# Replacements in a minibinder against the ribonuclease VapC

Target, bacterial ribonuclease VapC (possibly one domain of it): MSWQGPAAGSAACPRCAETLHRRFARAAVCTARGSGVLLVDTSAWIEVFRRPARITLDEIVDDRDRIVTCLSVVQEVLQGFDDERAFEIARTAMYALPCVETPLTDTVVDNAVDIYRRARRAGVTVRSSVDCLVAACALRNHLTIVHRDRDYANIAKVVALEQTDISPLLKRVRGAARGT

Starting minibinder, 76 residues: NNPLDEDYKLSDEQIENVVDDMKEILGLSDEEAEAIREFLRKYFSSGGKYKISKLPEEMQMLAMAATNLGEAVLQQ

Modelled complex:
Amino acid sequence: MSWQGPAAGSAACPRCAETLHRRFARAAVCTARGSGVLLVDTSAWIEVFRRPARITLDEIVDDRDRIVTCLSVVQEVLQGFDDERAFEIARTAMYALPCVETPLTDTVVDNAVDIYRRARRAGVTVRSSVDCLVAACALRNHLTIVHRDRDYANIAKVVALEQTDISPLLKRVRGAARGT
Amino acid sequence: NNPLDEDYKLSDEQIENVVDDMKEILGLSDEEAEAIREFLRKYFSSGGKYKISKLPEEMQMLAMAATNLGEAVLQQ
């Protein structure tokens, strides 16, 4: 026990976190398959939560797309907040999302390991083991990863991962604002 | 109009439930709660055409949390 969780000023309210997770966890199983179910990666969430914002969530996803998450993305997103109020709001937003692959299984871990090993054998750079885990979650659930992290384009070279880089959208949103 | 646009609406009761949850979790001021209520009404009655980006910067994170909660209600 090396962290200072209890002294962190109630940011870890068990009742609030459990209530949000329990209430909304079932949404992922009701999706219309093939209708644009998206896993928004940490790298895209960072742009959405950036202040001032360069892009909003509803500019990344279409009206009828559904968004899911996995716990690794939730952790990476939330651990980056310094401001307590922003953290609480972000936690509320993230825990409202359906969460796939919870609890984590050996099968998902094996898939992530295989992705990393395939990338290494192919000479393809993958900087993050967490990105392999996120990719495994997406593959198992037939999700498209929405991101701004070249790891996913690289992973897509060795597995059939559907992925969308928002970098071009970030440029078009800024440029189109003058002419919209 | 798309006939399925009716599926992307929240009732007044559902909106109040979202606002109540946010007040409990986040401690919204009365002003914040009213702004979120009005936002949810516009956002979900427009079929998502009323964009978060139209709101003042200081409200955008709250609005995002509210839309995610509202979307979860629609999936129930």

The binder sat across a mostly helical face of the target. At its centre was a target helix running from Arg85 to Ala96, whose exposed side included Ile89, Thr92 and Ala93. Around it lay greasy residues such as Leu20, Phe24, Phe49 and Leu57, and an outer ring of charge: Arg23, Arg66 and Arg85 on one hand, Asp58 and Asp63 on the other.

The binder met this face with three helices and a loop. Helix 3 supplied most of the nonpolar contact, helices 1 and 2 added acidic residues facing target arginines, and the loop around Lys51 and Ile52 reached Asp58.

Everything below, structures and binding effects alike, was predicted by computation; nothing was measured. Each mutant was compared with the template, the best design up to that point.

## I52F

The first replacement was in the loop before helix 3. Ile52 rested against the target's Asp58, and its backbone hydrogen-bonded to the same residue. Phenylalanine kept the position nonpolar but brought a larger, flat ring.

The mutant came out far behind in the prediction, and the template was kept. The model could not place the mutant reliably on the target, so no new contacts can be described. A likely reason is that the ring was too bulky for the space isoleucine had filled.

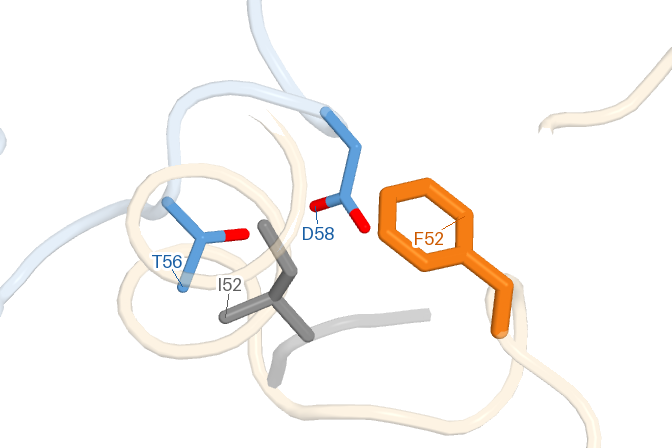
The I52F replacement, with the old side chain in gray, the new one in orange and the target's Thr56 and Asp58 in blue; the mutant is laid onto the earlier design's pose. The close-ups each come from a single predicted structure, whose polar contacts are dashed; the text counts only contacts that most of the models share.

## E71D

Glu71, on helix 3, formed a salt bridge with the target's Arg66. Aspartate carries the same negative charge on a side chain one carbon shorter.

This replacement was predicted to be strongly deleterious, so the template stood. Again the mutant had no dependable predicted position. The shorter acid may have reached Arg66 less well, but that seems a small cause for so large a drop, and the contacts do not explain it fully.

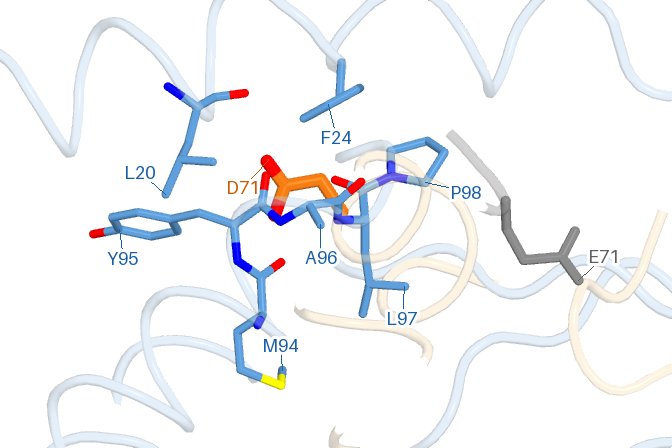
The E71D replacement near the target's Leu20, Phe24 and Met94 to Pro98, with the mutant laid onto the earlier design's pose.

## E32G

Glu32, on helix 2, formed a salt bridge with Arg85 of the target. Glycine has no side chain, so it offered neither charge nor reach.

The modelled interface deteriorated badly, and the template did not change. No trustworthy arrangement of the two proteins emerged for this mutant. The probable reason is that Arg85 lost its acidic partner.

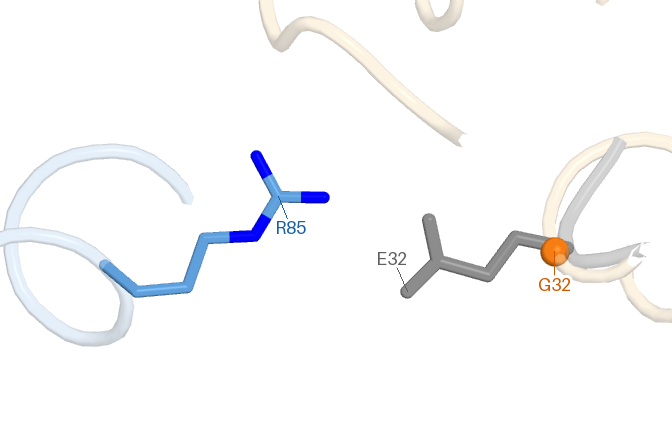
The E32G replacement beside the target's Arg85, with the mutant laid onto the earlier design's pose.

## I52K

This mutant returned to Ile52, which still lay against Asp58 with its backbone hydrogen bond in place. Lysine exchanged the compact nonpolar side chain for a long, positively charged one, beside a target residue of opposite charge.

Even so, the modelled interaction became much weaker, and the template was retained. The prediction gave no firm placement, and so no evidence that lysine paired with Asp58. Together with I52F, the result suggests that the position favored a compact, nonpolar side chain.

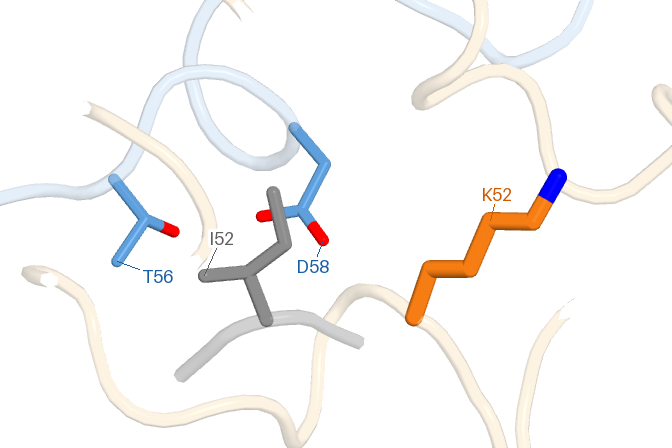
The I52K replacement near the target's Thr56 and Asp58, with the mutant laid onto the earlier design's pose.

## L62F

Leu62, on helix 3, lay against Ile89 in the target's central helix. Phenylalanine was again nonpolar, but larger.

The mutant came out behind in the prediction, and the template carried on. Phe62 still touched Ile89, while the binder's Gln75 lost its contact with Arg66. Perhaps the bulkier ring was harder to accommodate, though the contact at Ile89 itself survived.

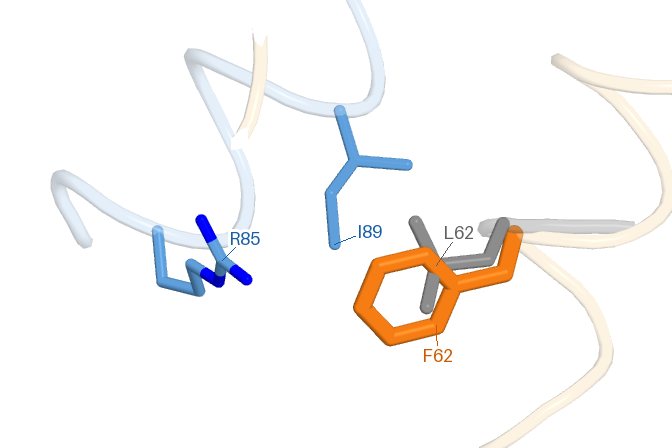
The L62F replacement beside the target's Arg85 and Ile89.

## E71L

Here Glu71, with its salt bridge to Arg66, gave way to leucine, which is nonpolar and cannot form such a bridge.

The replacement was predicted to be neutral, and the template stayed. Leu71 made only slight contact with the target's Ile67. Elsewhere, the binder's Asn68 gained contact with Ala93, and Asp21 lost its salt bridge with Arg23. The bridge to Arg66 may therefore have contributed little to predicted binding, which makes the poor result for E71D harder to account for.

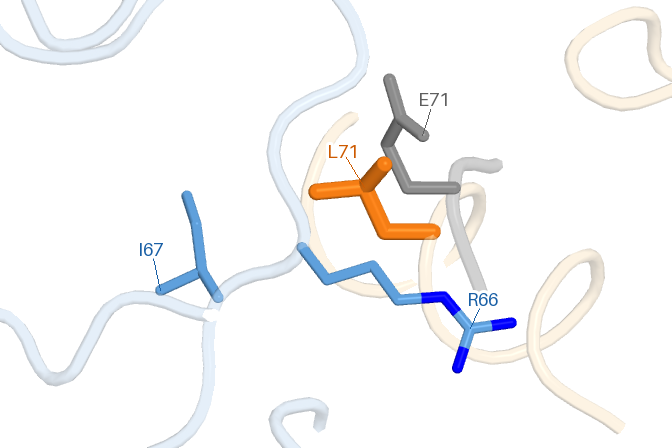
The E71L replacement near the target's Arg66 and Ile67.

## A65T

Ala65 sat in the middle of helix 3, against Thr92 and Ala93 of the target. Threonine is slightly larger and adds a hydroxyl group.

The modelled interface neither improved nor deteriorated noticeably, so the template was unchanged. Thr65 kept both contacts, and its side chain hydrogen-bonded to the backbone of Ile89. The binder's Ile25 also gained contact with Thr92. The new bond may have been offset by the cost of burying a polar group.

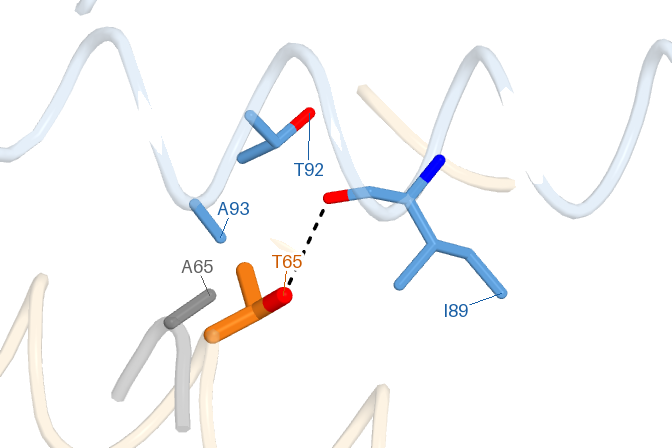
The A65T replacement against the target's Ile89, Thr92 and Ala93.

## M61F

Met61, on helix 3, touched a broad nonpolar patch of the target: Phe49, Phe81, Ala86, Ile89 and Ala90. Phenylalanine replaced its flexible chain with a rigid ring.

The mutant fell far behind in the prediction, leaving the template in place. Its position on the target could not be modelled with confidence. A plausible reason is that the ring could not adapt to this crowded patch as methionine did.

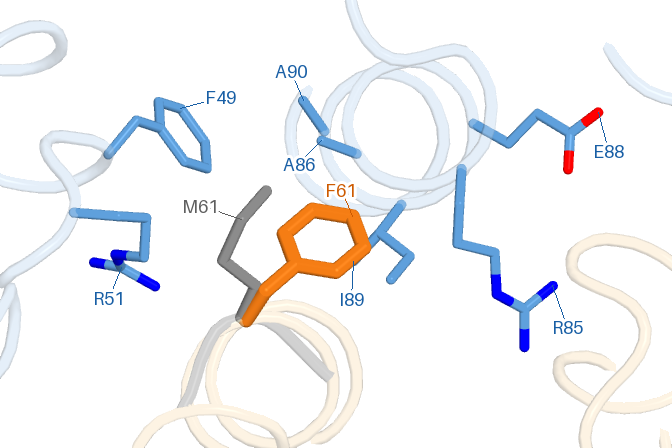
The M61F replacement among the target's Phe49, Arg51, Arg85, Ala86, Glu88, Ile89 and Ala90, with the mutant laid onto the earlier design's pose.

## L62N

At Leu62, which lay against Ile89, asparagine brought a polar side chain of similar size.

The modelled interaction got weaker, and the template was kept. Asn62 made only marginal contact with Ile89. A polar amide is a poor match for a nonpolar isoleucine, which probably accounts for the loss.

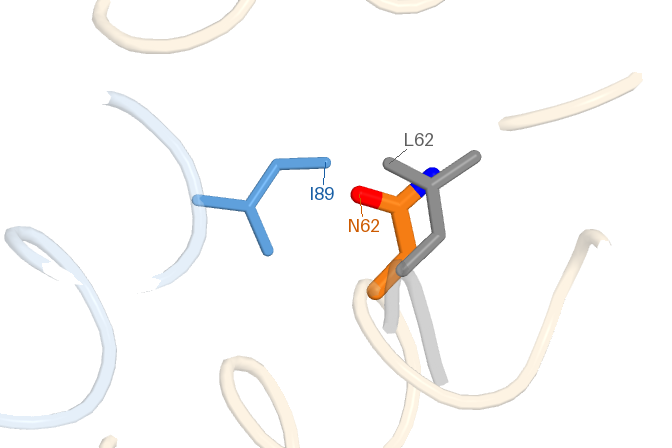
The L62N replacement beside the target's Ile89.

## N68L

Asn68, further along helix 3, hydrogen-bonded through its side chain to the backbone of Ala93 and rested against Leu97. Leucine gave up the hydrogen bond for a fully nonpolar side chain.

The modelled interface improved, and this mutant became the new template. Leu68 touched Leu57, Ala93 and Leu97, while the neighboring Ala65 lost its contact with Thr92. The likely gain was a nonpolar side chain among nonpolar target residues.

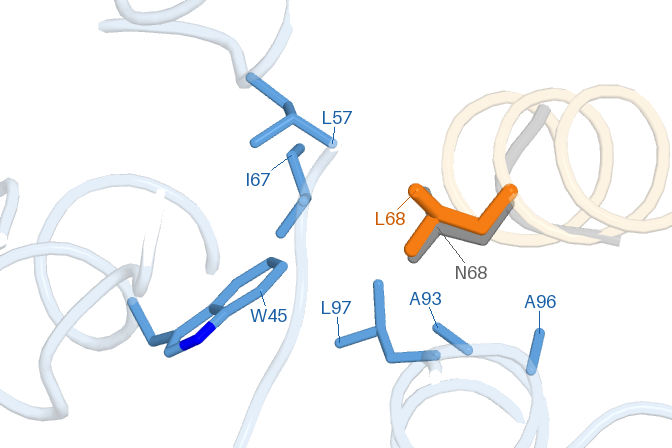
The N68L replacement near the target's Trp45, Leu57, Ile67, Ala93, Ala96 and Leu97.

## Y43K

With Leu68 in place, the next replacement was near the end of helix 2. Tyr43 made only slight contact with Asp58 of the target. Lysine exchanged its aromatic ring for a long, positively charged side chain.

The mutant came out ahead in the prediction and became the template, now carrying both N68L and Y43K. Lys43 formed salt bridges with Asp58 and Asp63, and the binder's Asp5 gained one with Arg64. Opposite charges probably explain the benefit, although the share owed to Asp5 is unclear.

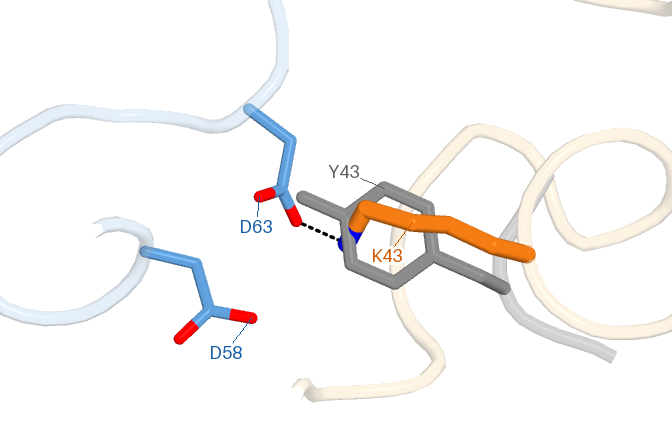
The Y43K replacement beside the target's Asp58 and Asp63.

## M61L

In the updated template, Met61 touched Phe49, Arg51, Phe81, Ala86 and Ile89. Leucine is also nonpolar and flexible, but shorter.

The modelled interaction was about as strong as before, and the template remained. Leu61 kept every one of these contacts except Phe81. Its similar character probably let it stand in for methionine, as the rigid ring of phenylalanine had not.

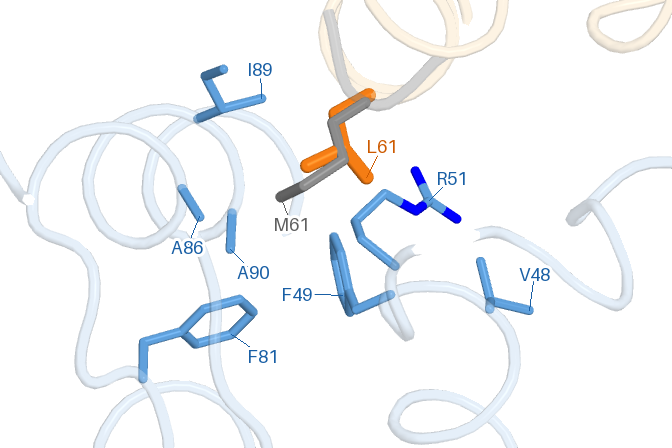
The M61L replacement among the target's Val48, Phe49, Arg51, Phe81, Ala86, Ile89 and Ala90.

## A72Q

Ala72, near the end of helix 3, just met Ala96 of the target. Glutamine offered a longer, polar side chain.

This replacement was predicted to be neutral, so the template did not move. Gln72 contacted Ala96 more fully, and its side chain hydrogen-bonded to that residue's backbone. Meanwhile, the binder's Leu69 lost its contact with Phe24. The polar gain and the nonpolar loss may have roughly cancelled.

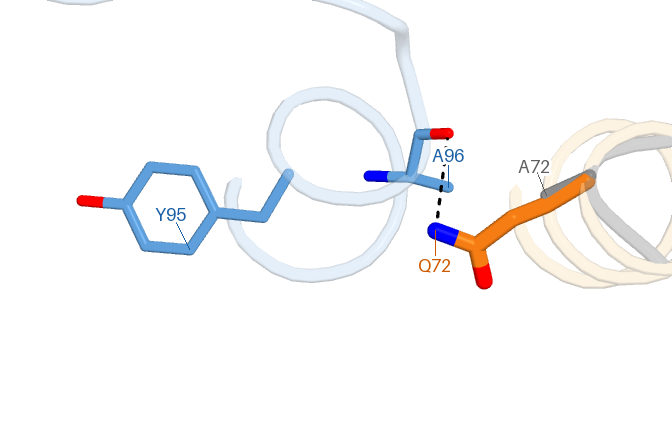
The A72Q replacement near the target's Tyr95 and Ala96, with the old binder laid onto the new pose.

## D5E

Asp5, in the loop before helix 1, formed the salt bridge with Arg64 that had appeared alongside Y43K. Glutamate kept the charge and added one carbon of length.

Predicted binding hardly changed, and the template was kept. Glu5 held no lasting contact with the target. The bridge to Arg64 was thus probably of little weight in the prediction.

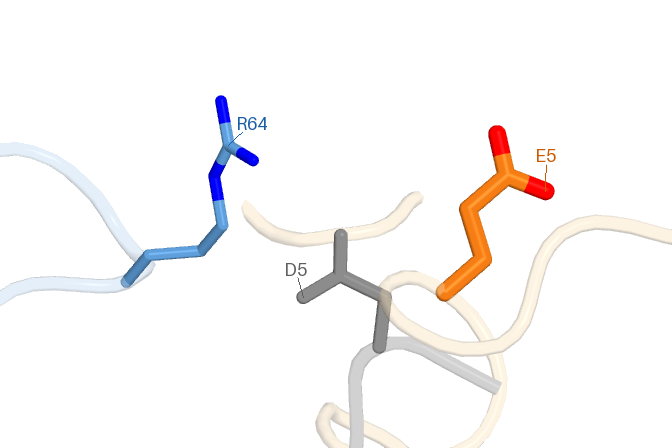
The D5E replacement near the target's Arg64.

## L68I

Leu68, itself an earlier replacement, touched Leu57, Ala93 and Leu97. Isoleucine has the same size and nonpolar character, with its branch in a different place.

The mutant drew level with the template but did not displace it. Ile68 kept all three contacts and added Trp45 and Ala96, while Ala65 lost its contact with Ala93. The two side chains are probably similar enough to serve equally well here.

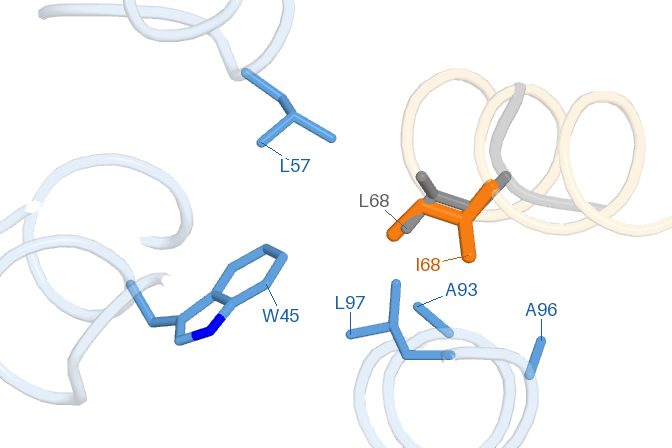
The L68I replacement among the target's Trp45, Leu57, Ala93, Ala96 and Leu97.

## K51L

Lys51, in the loop beside Ile52, lay against Asp58 and formed a salt bridge with Asp63. Leucine removed the positive charge.

The modelled interface was essentially unchanged, and the template stood. Leu51 still touched Asp58 but lost Asp63, and the binder's Lys49 came near the like-charged Arg64. Lys43 also paired with Asp63 in the template, which may be why losing a second lysine cost so little.

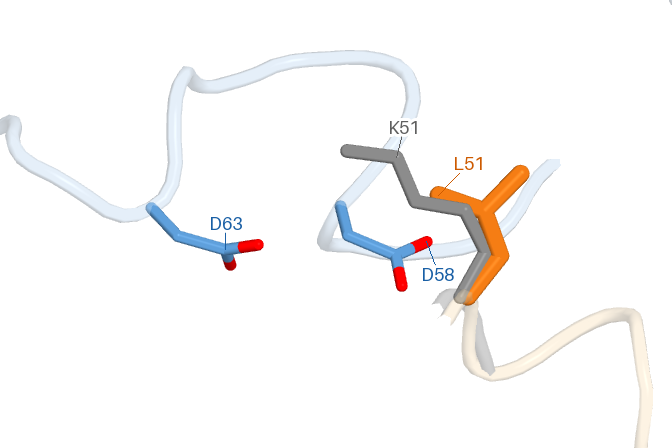
The K51L replacement beside the target's Asp58 and Asp63.

## E71D on the updated template

Aspartate was tried again at position 71, now alongside Leu68 and Lys43. In this template Glu71 no longer bridged to Arg66 and made only slight contact with Asp63.

This time the replacement was predicted to be neutral, and the template was retained. Asp71 had no stable contact with the target, while Met61 gained one with Ala90. With little contact to lose, a small effect is unsurprising, but the contrast with the earlier E71D mutant remains unexplained.

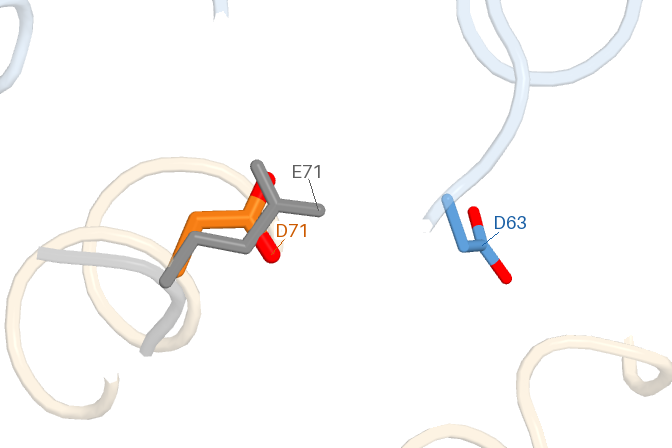
The E71D replacement on the updated template, near the target's Asp63.

## The final design

The best design overall was the template carrying N68L/Y43K, which was predicted to bind better than the starting minibinder.

Final design: NNPLDEDYKLSDEQIENVVDDMKEILGLSDEEAEAIREFLRKKFSSGGKYKISKLPEEMQMLAMAATLLGEAVLQQ

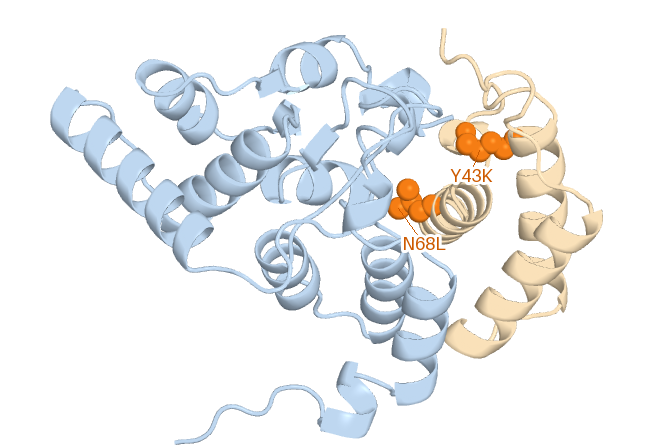
The whole final complex, with the target in pale blue, the binder in pale orange and the side chains that differ from the start as orange spheres.

## What this target wants from a binder

The predictions favor a nonpolar helix laid along the target's central helix. At position 61, facing Phe49, Ala86 and Ile89, they favor a flexible nonpolar side chain: methionine and leucine served alike, phenylalanine did not. Position 62, against Ile89, favors leucine over both a larger ring and a polar amide. Position 68, near Leu57, Ala93 and Leu97, favors leucine or isoleucine over asparagine. At position 65, alanine and threonine were equivalent.

Around that core, charge should be matched. A lysine at position 43 suits Asp58 and Asp63, and a glutamate at position 32 suits Arg85, where glycine fared very poorly. Not every salt bridge mattered equally: changes at positions 5 and 51 cost little. Position 71 is uncertain, since aspartate was harmful in one template and neutral in another.

In the loop, position 52 favors isoleucine over phenylalanine or lysine. What to avoid, then, is bulky aromatic rings at positions 52, 61 and 62, polar groups facing Ile89 from position 62, and loss of the acid opposite Arg85. Extra hydrogen bonds, as at positions 65 and 72, brought no predicted gain by themselves.